# Nanobody design against succinate dehydrogenase assembly factor 2

Target, succinate dehydrogenase assembly factor 2 from Roseobacteraceae: MTNVSDNEARLKRARMRSMRRGIKEMDLILVAYCEARLTTMDPATLTQYESLLNENDQDLYQWVSGQAEAPETLQTMVADIRSVALLATGGVGLRG

Starting nanobody, numbered sequentially along the chain: QVQLQESGGGLVQAGGSLRLSCAASGSTSSILATGWYRQAPGKEREFVAGITSLGVTKYADSVKGRFTISRDNDTVYLQMNSLKPEDTAVYYCAALTEEYRGPELEFDYWGQGTQVTVSS

This is the structural model for those sequences.
């Protein structure tokens, strides 16, 4: 378990990694997710999010957009990301 | 599969309140998010409010502070206070489920709609 300053550093780094993706759509999706969820994550959830951020952008985009199935260990978090992104767009979706 | 049924619409005077309900049935454990949309005649359908299964909410700017979305088991509510004539529309409930397999990020189930009419 980390102290408050270590947790703040983890959150800041995770937020920065979320907004600096190689695909514009992934920037927008993960920024929305961070704004909705990041500061309320418990430590286990934050660790899982950090693991998701290590995945490559093409895989992440395919999972979140529904084009491919996420790995079992990430499926719950990817579903959460997808639902938040959907609300952020107002349900219009991204025209492909 | 999921079915959605809206209820609670009606006629109300400006300044009044209504509470809409969206009752879900079928494979309801697969629901990831529920949203409310509205469509007035001659206008495009617009997002009103949404809630995810883990409690994240989002509101359109035009309804913030007046509308509240909440969830109790398989029913999602939209409490609408301080209603204005501009809120007159057919209100639709929509759901995103785990079963969605599309290239676009969009809701995969929709209700039939309930009319809300706000008179001055």
């Amino acid at each position: 378990m980390t102290n408050v300053s270590d947790n703040e550093a983890r959150l800041k780094r995770a937020r920065m990694r979320s907004m600096r993706r190689g695909i514009k759509e992934m920037d927008l999706i993960l920024v929305a997710y961070c704004e909705a969820r990041l500061t309320t994550m418990d430590p286990a959830t934050l660790t899982q999010y950090e693991s998701l951020l290590n995945e490559n952008d093409q895989d992440l985009y395919q999972w979140v957009s529904g084009q491919a199935e996420a790995p079992e260990t990430l499926q719950t978090m990817v579903a959460d990301i997808r639902s938040v992104a959907l609300l952020a767009t107002g349900g219009v979706g991204l025209r492909g | 599969q999921v079915q959605l049924q809206e209820s609670g619409g009606g006629l109300v005077q400006a300044g009044g309140s209504l509470r809409l309900s969206c009752a879900a049935s079928g494979s309801t454990s697969s629901i990831l998010a529920t949203g409310w949309y509205r469509q007035a005649p001659g206008k495009e359908r617009e997002f009103v409010a949404g809630i995810t299964s883990l409690g994240v909410t989002k509101y359109a700017d035009s309804v913030k502070g007046r509308f509240t979305i909440s969830r109790d088991n398989d029913t999602v509510y939209l409490q609408m206070n301080s209603l204005k004539p501009e809120d007159t529309a057919v209100y639709y409930c929509a759901a995103l489920t785990e079963e969605y397999r599309g290239p676009e990020l969009e809701f995969d189930y929709w209700g039939q709609g309930t009319q809300v009419t706000v008179s001055s």

All structures and binding effects described here were computed, and none was measured.

## CDR3 and the target surface around Leu86

The first step combined Pro103Asn, Leu105Phe and Phe107Leu in CDR3, and the result was predicted to bind worse than the starting nanobody. In the parent sequence, Leu105 lay against target Arg82, Ala85 and Leu86 and formed a backbone hydrogen bond with target Gly93. Phe107 rested on target Leu86 and Gly91, while Pro103 only grazed the surface. The variant could not be placed reliably on the target, so the damage could not be traced to any one change.

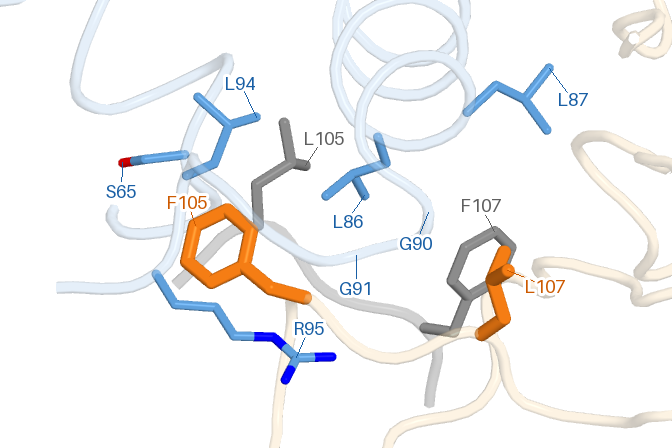
Leu105Phe and Phe107Leu near target Leu86, Leu87 and Gly91, with old side chains in gray, new ones in orange and target residues in blue. Here and below, any dashes link polar atoms that lie close in one sampled model; the discussion ignores those that don't recur across predictions.

With Tyr100Val and Leu105Phe, predicted binding was about the same. Tyr100 had only brushed target Arg82, whereas the valine settled against target Gly66 and Gln67. Phe105 kept the leucine's contacts and reached further, to target Ile29, Val64, Ser65 and Leu94, though binder Val56 lost touch with target Ala36. This largely hydrophobic patch appeared to have room for a ring, but the pair brought no net gain and was not kept.

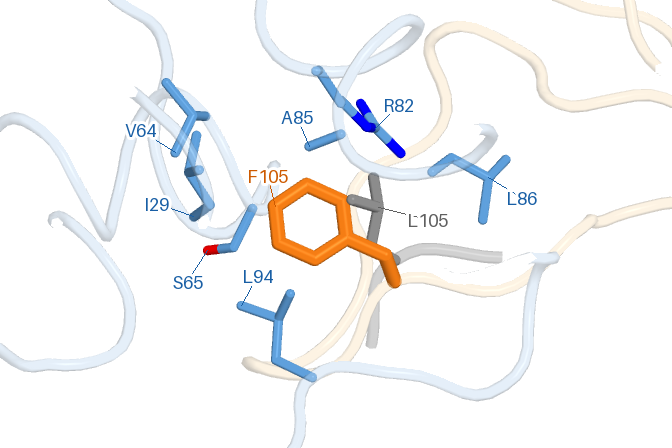
Leu105Phe among target Ile29, Val64, Ser65, Arg82, Ala85, Leu86 and Leu94.

## The CDR1 and CDR2 side of the interface

Lys58Tyr, in CDR2, left the nanobody about as likely to bind, by the model. The lysine had lain against target Leu87, and the tyrosine covered both Leu87 and Ala88. Binder Ala33 and Phe107 also gained contact with Leu87, but Thr52, Leu54 and Val56 drew away from target Leu87, Asp80 and Val84, respectively. The gains and losses may have cancelled, and the parent sequence stayed as it was.

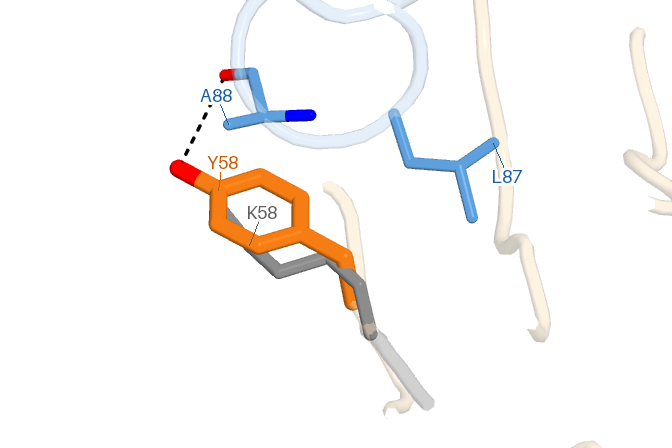
Lys58Tyr beside target Leu87 and Ala88.

Gly50Gln, also in CDR2, was expected to give a far weaker binder. The glycine had sat just within reach of target Leu87, and with glutamine there the model found no dependable arrangement of the complex. A likely explanation is that the absence of a side chain left space for Leu87, which a long polar group would crowd.

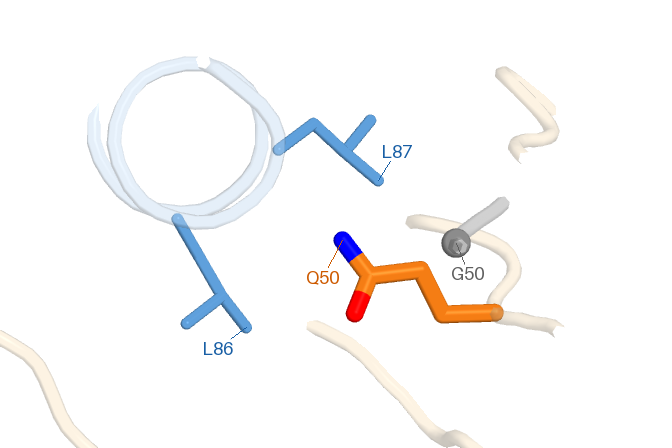
Gly50Gln near target Leu86 and Leu87.

Predicted binding was also far weaker after Ala33Ser in CDR1 together with Phe107Met in CDR3. Ala33 had made slight contact with target Ser83, and Phe107 had covered target Leu86 and Gly91, but the variant's position on the target was uncertain. As in the first step, a setback accompanied the loss of the ring at 107. That suggested a role for an aromatic residue there, although the new hydroxyl at 33 could equally have been responsible.

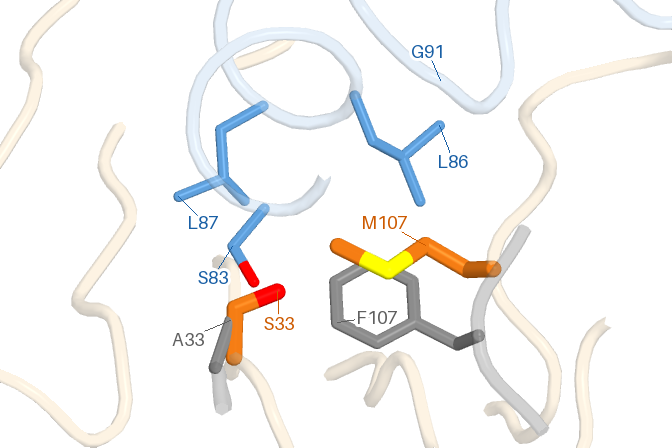
Phe107Met and Ala33Ser with target Ser83, Leu86, Leu87 and Gly91.

The CDR2 change Leu54Tyr made no appreciable difference to predicted binding. Leucine had touched target Asp80, and tyrosine extended that contact to target Arg37. Both neighbours are charged, so a larger neutral side chain may have had little to offer them. The change was not retained.

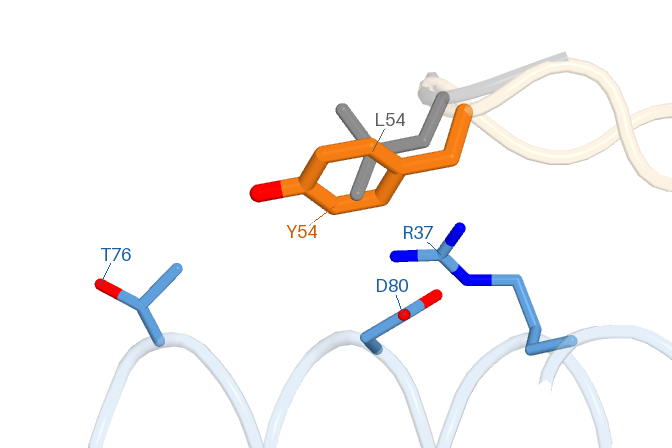
Leu54Tyr near target Arg37, Thr76 and Asp80.

## CDR3 near target Ser65, and the CDR2 contact with Leu87

A variant carrying Leu96Ala, Glu104Asn and Leu105Ile, all in CDR3, was predicted to bind about as well as the parent sequence. Leu96 had spanned target Arg82, Ser83 and Leu86, of which alanine reached only Leu86. Asn104 lay against target Gly93, which the glutamate had merely skimmed. Ile105 held on to target Ala85 and Leu86 and added Ile29 and Ser65, but gave up Arg82 and the hydrogen bond to Gly93.

Elsewhere, binder Leu32 shifted from target Ala79 to Arg82, and the backbone of binder Pro103 bonded to target Tyr61. The loop seemed able to trade one set of contacts for another, and none of these changes was kept.

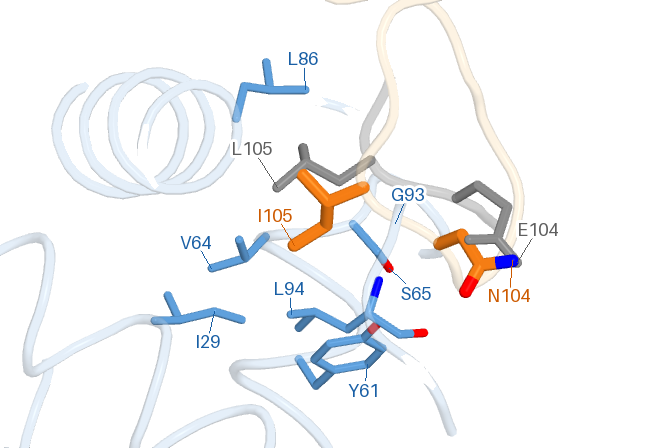
Leu105Ile and Glu104Asn with target Ile29, Tyr61, Val64, Ser65, Leu86, Gly93 and Leu94.

Pro103His left predicted binding essentially unchanged and was set aside. Like the proline, the histidine made only glancing contact with target Ser65 and Gln67. The rigid proline ring was apparently not needed to shape this part of CDR3.

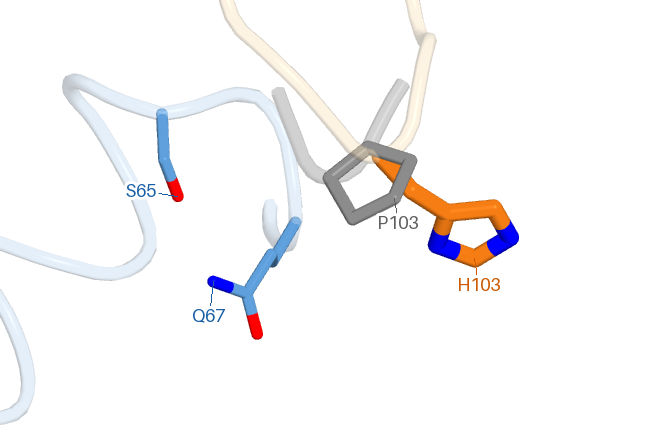
Pro103His near target Ser65 and Gln67.

Pairing Lys58Ser with Leu105Phe gave a design expected to be neither a stronger nor a weaker binder. Ser58 stayed against target Leu87, as the lysine had, and added a hydrogen bond to its backbone. Phe105 again reached target Ile29, Val64, Ser65 and Leu94, this time without the leucine's contact with Arg82 or its bond to Gly93. Wider coverage at 105 had once more come without a predicted benefit, and the starting nanobody remained the parent sequence.

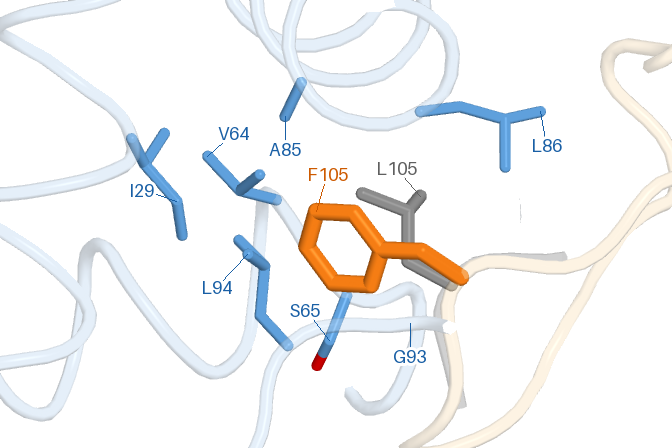
Leu105Phe among target Ile29, Val64, Ser65, Ala85, Leu86, Gly93 and Leu94.

## Around target Asp80, Arg82 and Arg37

With Leu54Arg and Phe107Trp, the nanobody was predicted to bind better, and this design became the parent sequence. Where leucine had simply touched target Asp80, Arg54 formed a salt bridge with it, despite also lying against the like-charged target Arg37. Trp107 kept the phenylalanine's contact with target Leu86 and exchanged Gly91 for Leu87, putting a broad ring against neighbouring leucines. Both the charge pairing and the hydrophobic cover were plausible sources of the gain, but neither change was tried alone.

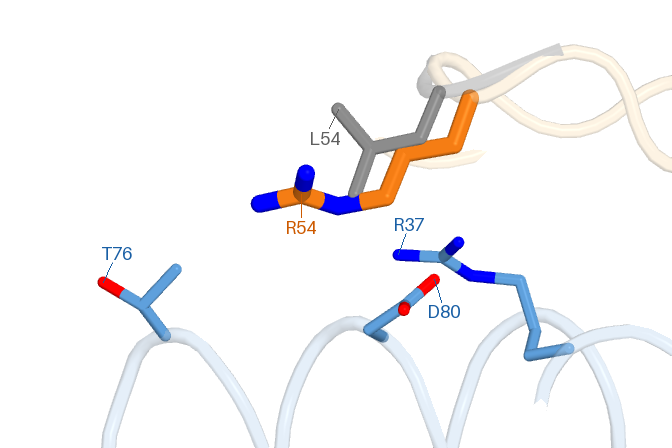
Leu54Arg with target Arg37, Thr76 and Asp80.

Asp108Asn, in CDR3, made the design more likely to bind, by the model, and was carried forward. Neither the aspartate nor the asparagine was in steady contact with the target, so direct contacts did not explain the result. The backbones of binder Glu98 and Tyr100 gained hydrogen bonds to target Arg82, and binder Ala33 took up contact with target Ser83 as Leu96 lost it. Removing the charge may have let CDR3 settle differently.

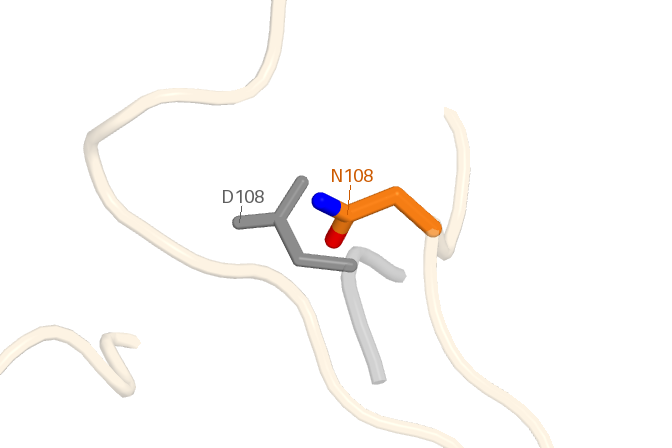
Asp108Asn, with no target residue close enough to be drawn.

After Val56Glu in CDR2, predicted binding was weaker. The valine had sat against target Ala36 and Val84, and the glutamate abandoned both for a salt bridge with target Arg37. Binder Thr52 also lost target Val84, and Lys58 lost target Ala88. An ion pair carries a cost in shedding water, and this one probably could not make up for the lost nonpolar contacts. Val56 was retained.

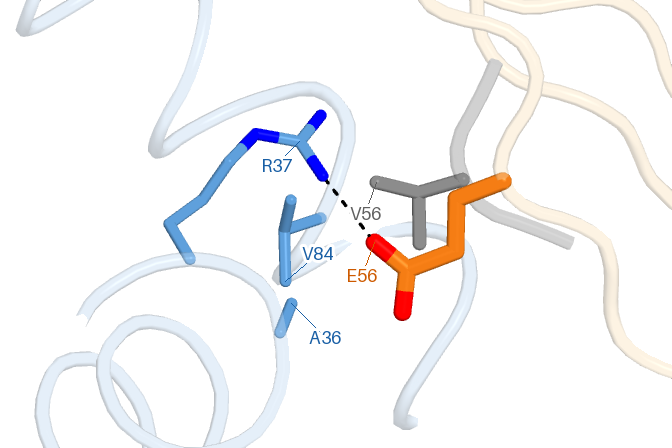
Val56Glu with target Ala36, Arg37 and Val84.

## The middle of CDR3 and the rings around target Leu87

The combination of Arg101Leu, Gly102Leu and Leu105Tyr was predicted to bind far worse, and was dropped. Arg101 had rested on target Gly66, close to the like-charged Arg82. Leucine removed that potential repulsion but scarcely reached Gly66, while Leu102 pressed against target Gln67, which the glycine had only grazed. Tyr105 extended to target Ile29, Val64 and Ser65 but left Arg82 and Leu86, and binder Leu96 and Glu98 also lost their hold on Arg82.

Phenylalanine and isoleucine at 105 had kept the Leu86 contact in the variants with little predicted change, so the tyrosine's hydroxyl may have been a poor fit. The two new leucines could also have distorted the loop.

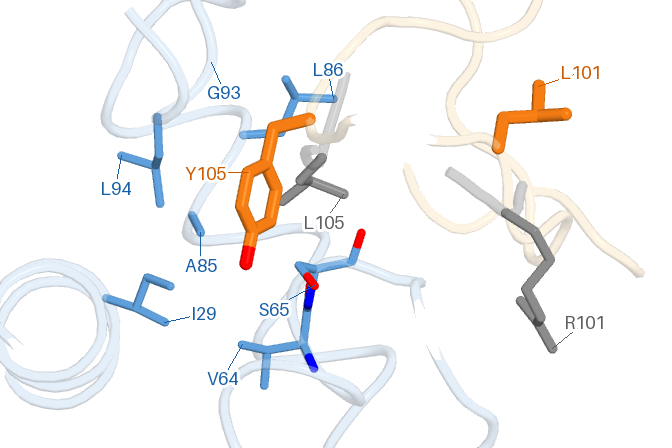
Leu105Tyr and Arg101Leu, with target Ile29, Val64, Ser65, Ala85, Leu86, Gly93 and Leu94.

Lys58Tyr, Gly102His and Pro103Lys together gave a design expected to be a stronger binder, and it became the parent sequence. Tyr58 covered target Leu87 and Ala88, as the lysine did in this background, and His102 remained at the fringe near target Gly66. The backbone hydrogen bond from position 103 moved from target Gln67 to Arg82. Binder Phe47 gained target Leu87 and Leu96 regained target Ser83, while Thr52 lost target Val84 and Leu87 and Ala33 eased away from Ser83.

Lys58Tyr alone had made no predicted difference earlier. The gain may therefore have come from the CDR3 changes, or from the tyrosine in its new surroundings.

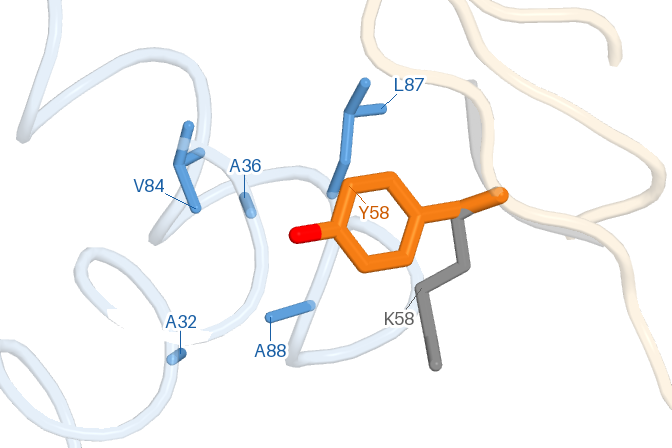
Lys58Tyr with target Ala32, Ala36, Val84, Leu87 and Ala88.

Ala33Pro, Tyr58Phe and Glu104Leu made the nanobody far less likely to bind, by the model, and were not kept. Each new side chain actually made more contact than the old one. Pro33 met target Ser83 more firmly, Phe58 added target Ala36 and Val84, and Leu104 lay against target Ser65. However, binder Leu32 lost target Ala79, and Val56 lost target Ala36.

Both of those losses had been tolerated separately before, so the contacts did not readily explain so large a drop. Proline may have strained CDR1, and this was the second large predicted setback to include a change at Ala33.

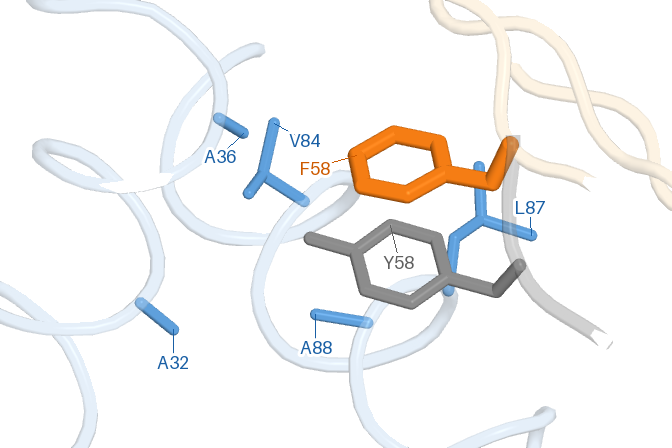
Tyr58Phe with target Ala32, Ala36, Val84, Leu87 and Ala88.

Restoring two starting residues, through His102Gly and Trp107Phe, led to weaker predicted binding, and the parent sequence stood. Position 102 remained only lightly engaged near target Gly66. Phe107 touched target Leu86 and Leu87 just as tryptophan had, but binder Phe47 lost its contact with Leu87. The larger ring may have helped hold the hydrophobic cluster together, though glycine could also have loosened the loop.

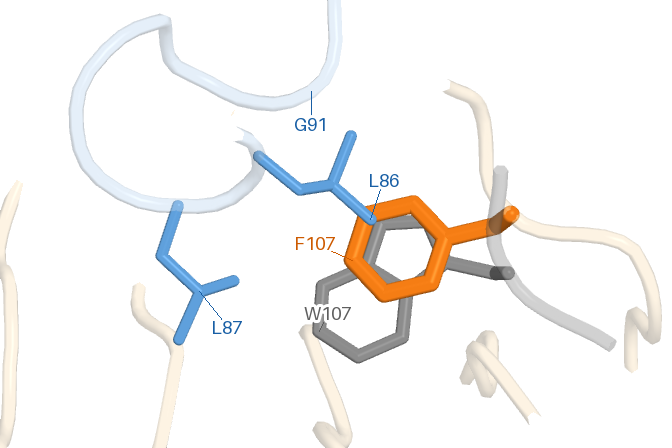
Trp107Phe with target Leu86, Leu87 and Gly91.

## The resulting interface

The best design overall carried Leu54Arg, Lys58Tyr, Gly102His, Pro103Lys, Phe107Trp and Asp108Asn. It was predicted to bind far better than the starting nanobody, and its interface was modelled with confidence.

Final sequence: QVQLQESGGGLVQAGGSLRLSCAASGSTSSILATGWYRQAPGKEREFVAGITSRGVTYYADSVKGRFTISRDNDTVYLQMNSLKPEDTAVYYCAALTEEYRHKELEWNYWGQGTQVTVSS

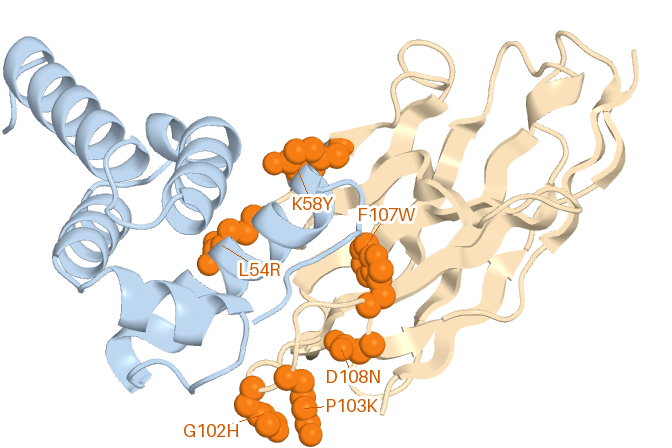
The whole final complex, with the target in pale blue, the binder in pale orange and the side chains that differ from the start as orange spheres.

The predictions favored hydrophobic cover for target Leu86 and Leu87, supplied by binder Phe47, Tyr58, Leu96, Leu105 and Trp107. Position 107 did best in designs with a large aromatic ring, while 105 accepted leucine, isoleucine or phenylalanine. Position 50 appeared to need the space left by glycine, and nonpolar valine was preferred at 56, beside target Ala36.

Around that core, the favored design paired binder Arg54 with target Asp80 and binder Arg101 with target Glu69. The backbones of binder Tyr100 and Lys103 bonded to target Arg82, and framework Tyr37 bonded to the backbone of target Gly91. Neutral asparagine was preferred to aspartate at 108, even without a steady target contact.

The predictions argued against glutamine at 50 and glutamate at 56. Less certainly, because these came in combinations, they argued against replacing Ala33, putting a nonaromatic residue at 107, or joining leucines at 101 and 102 with tyrosine at 105. Extra contact alone was a poor guide to predicted binding against this target.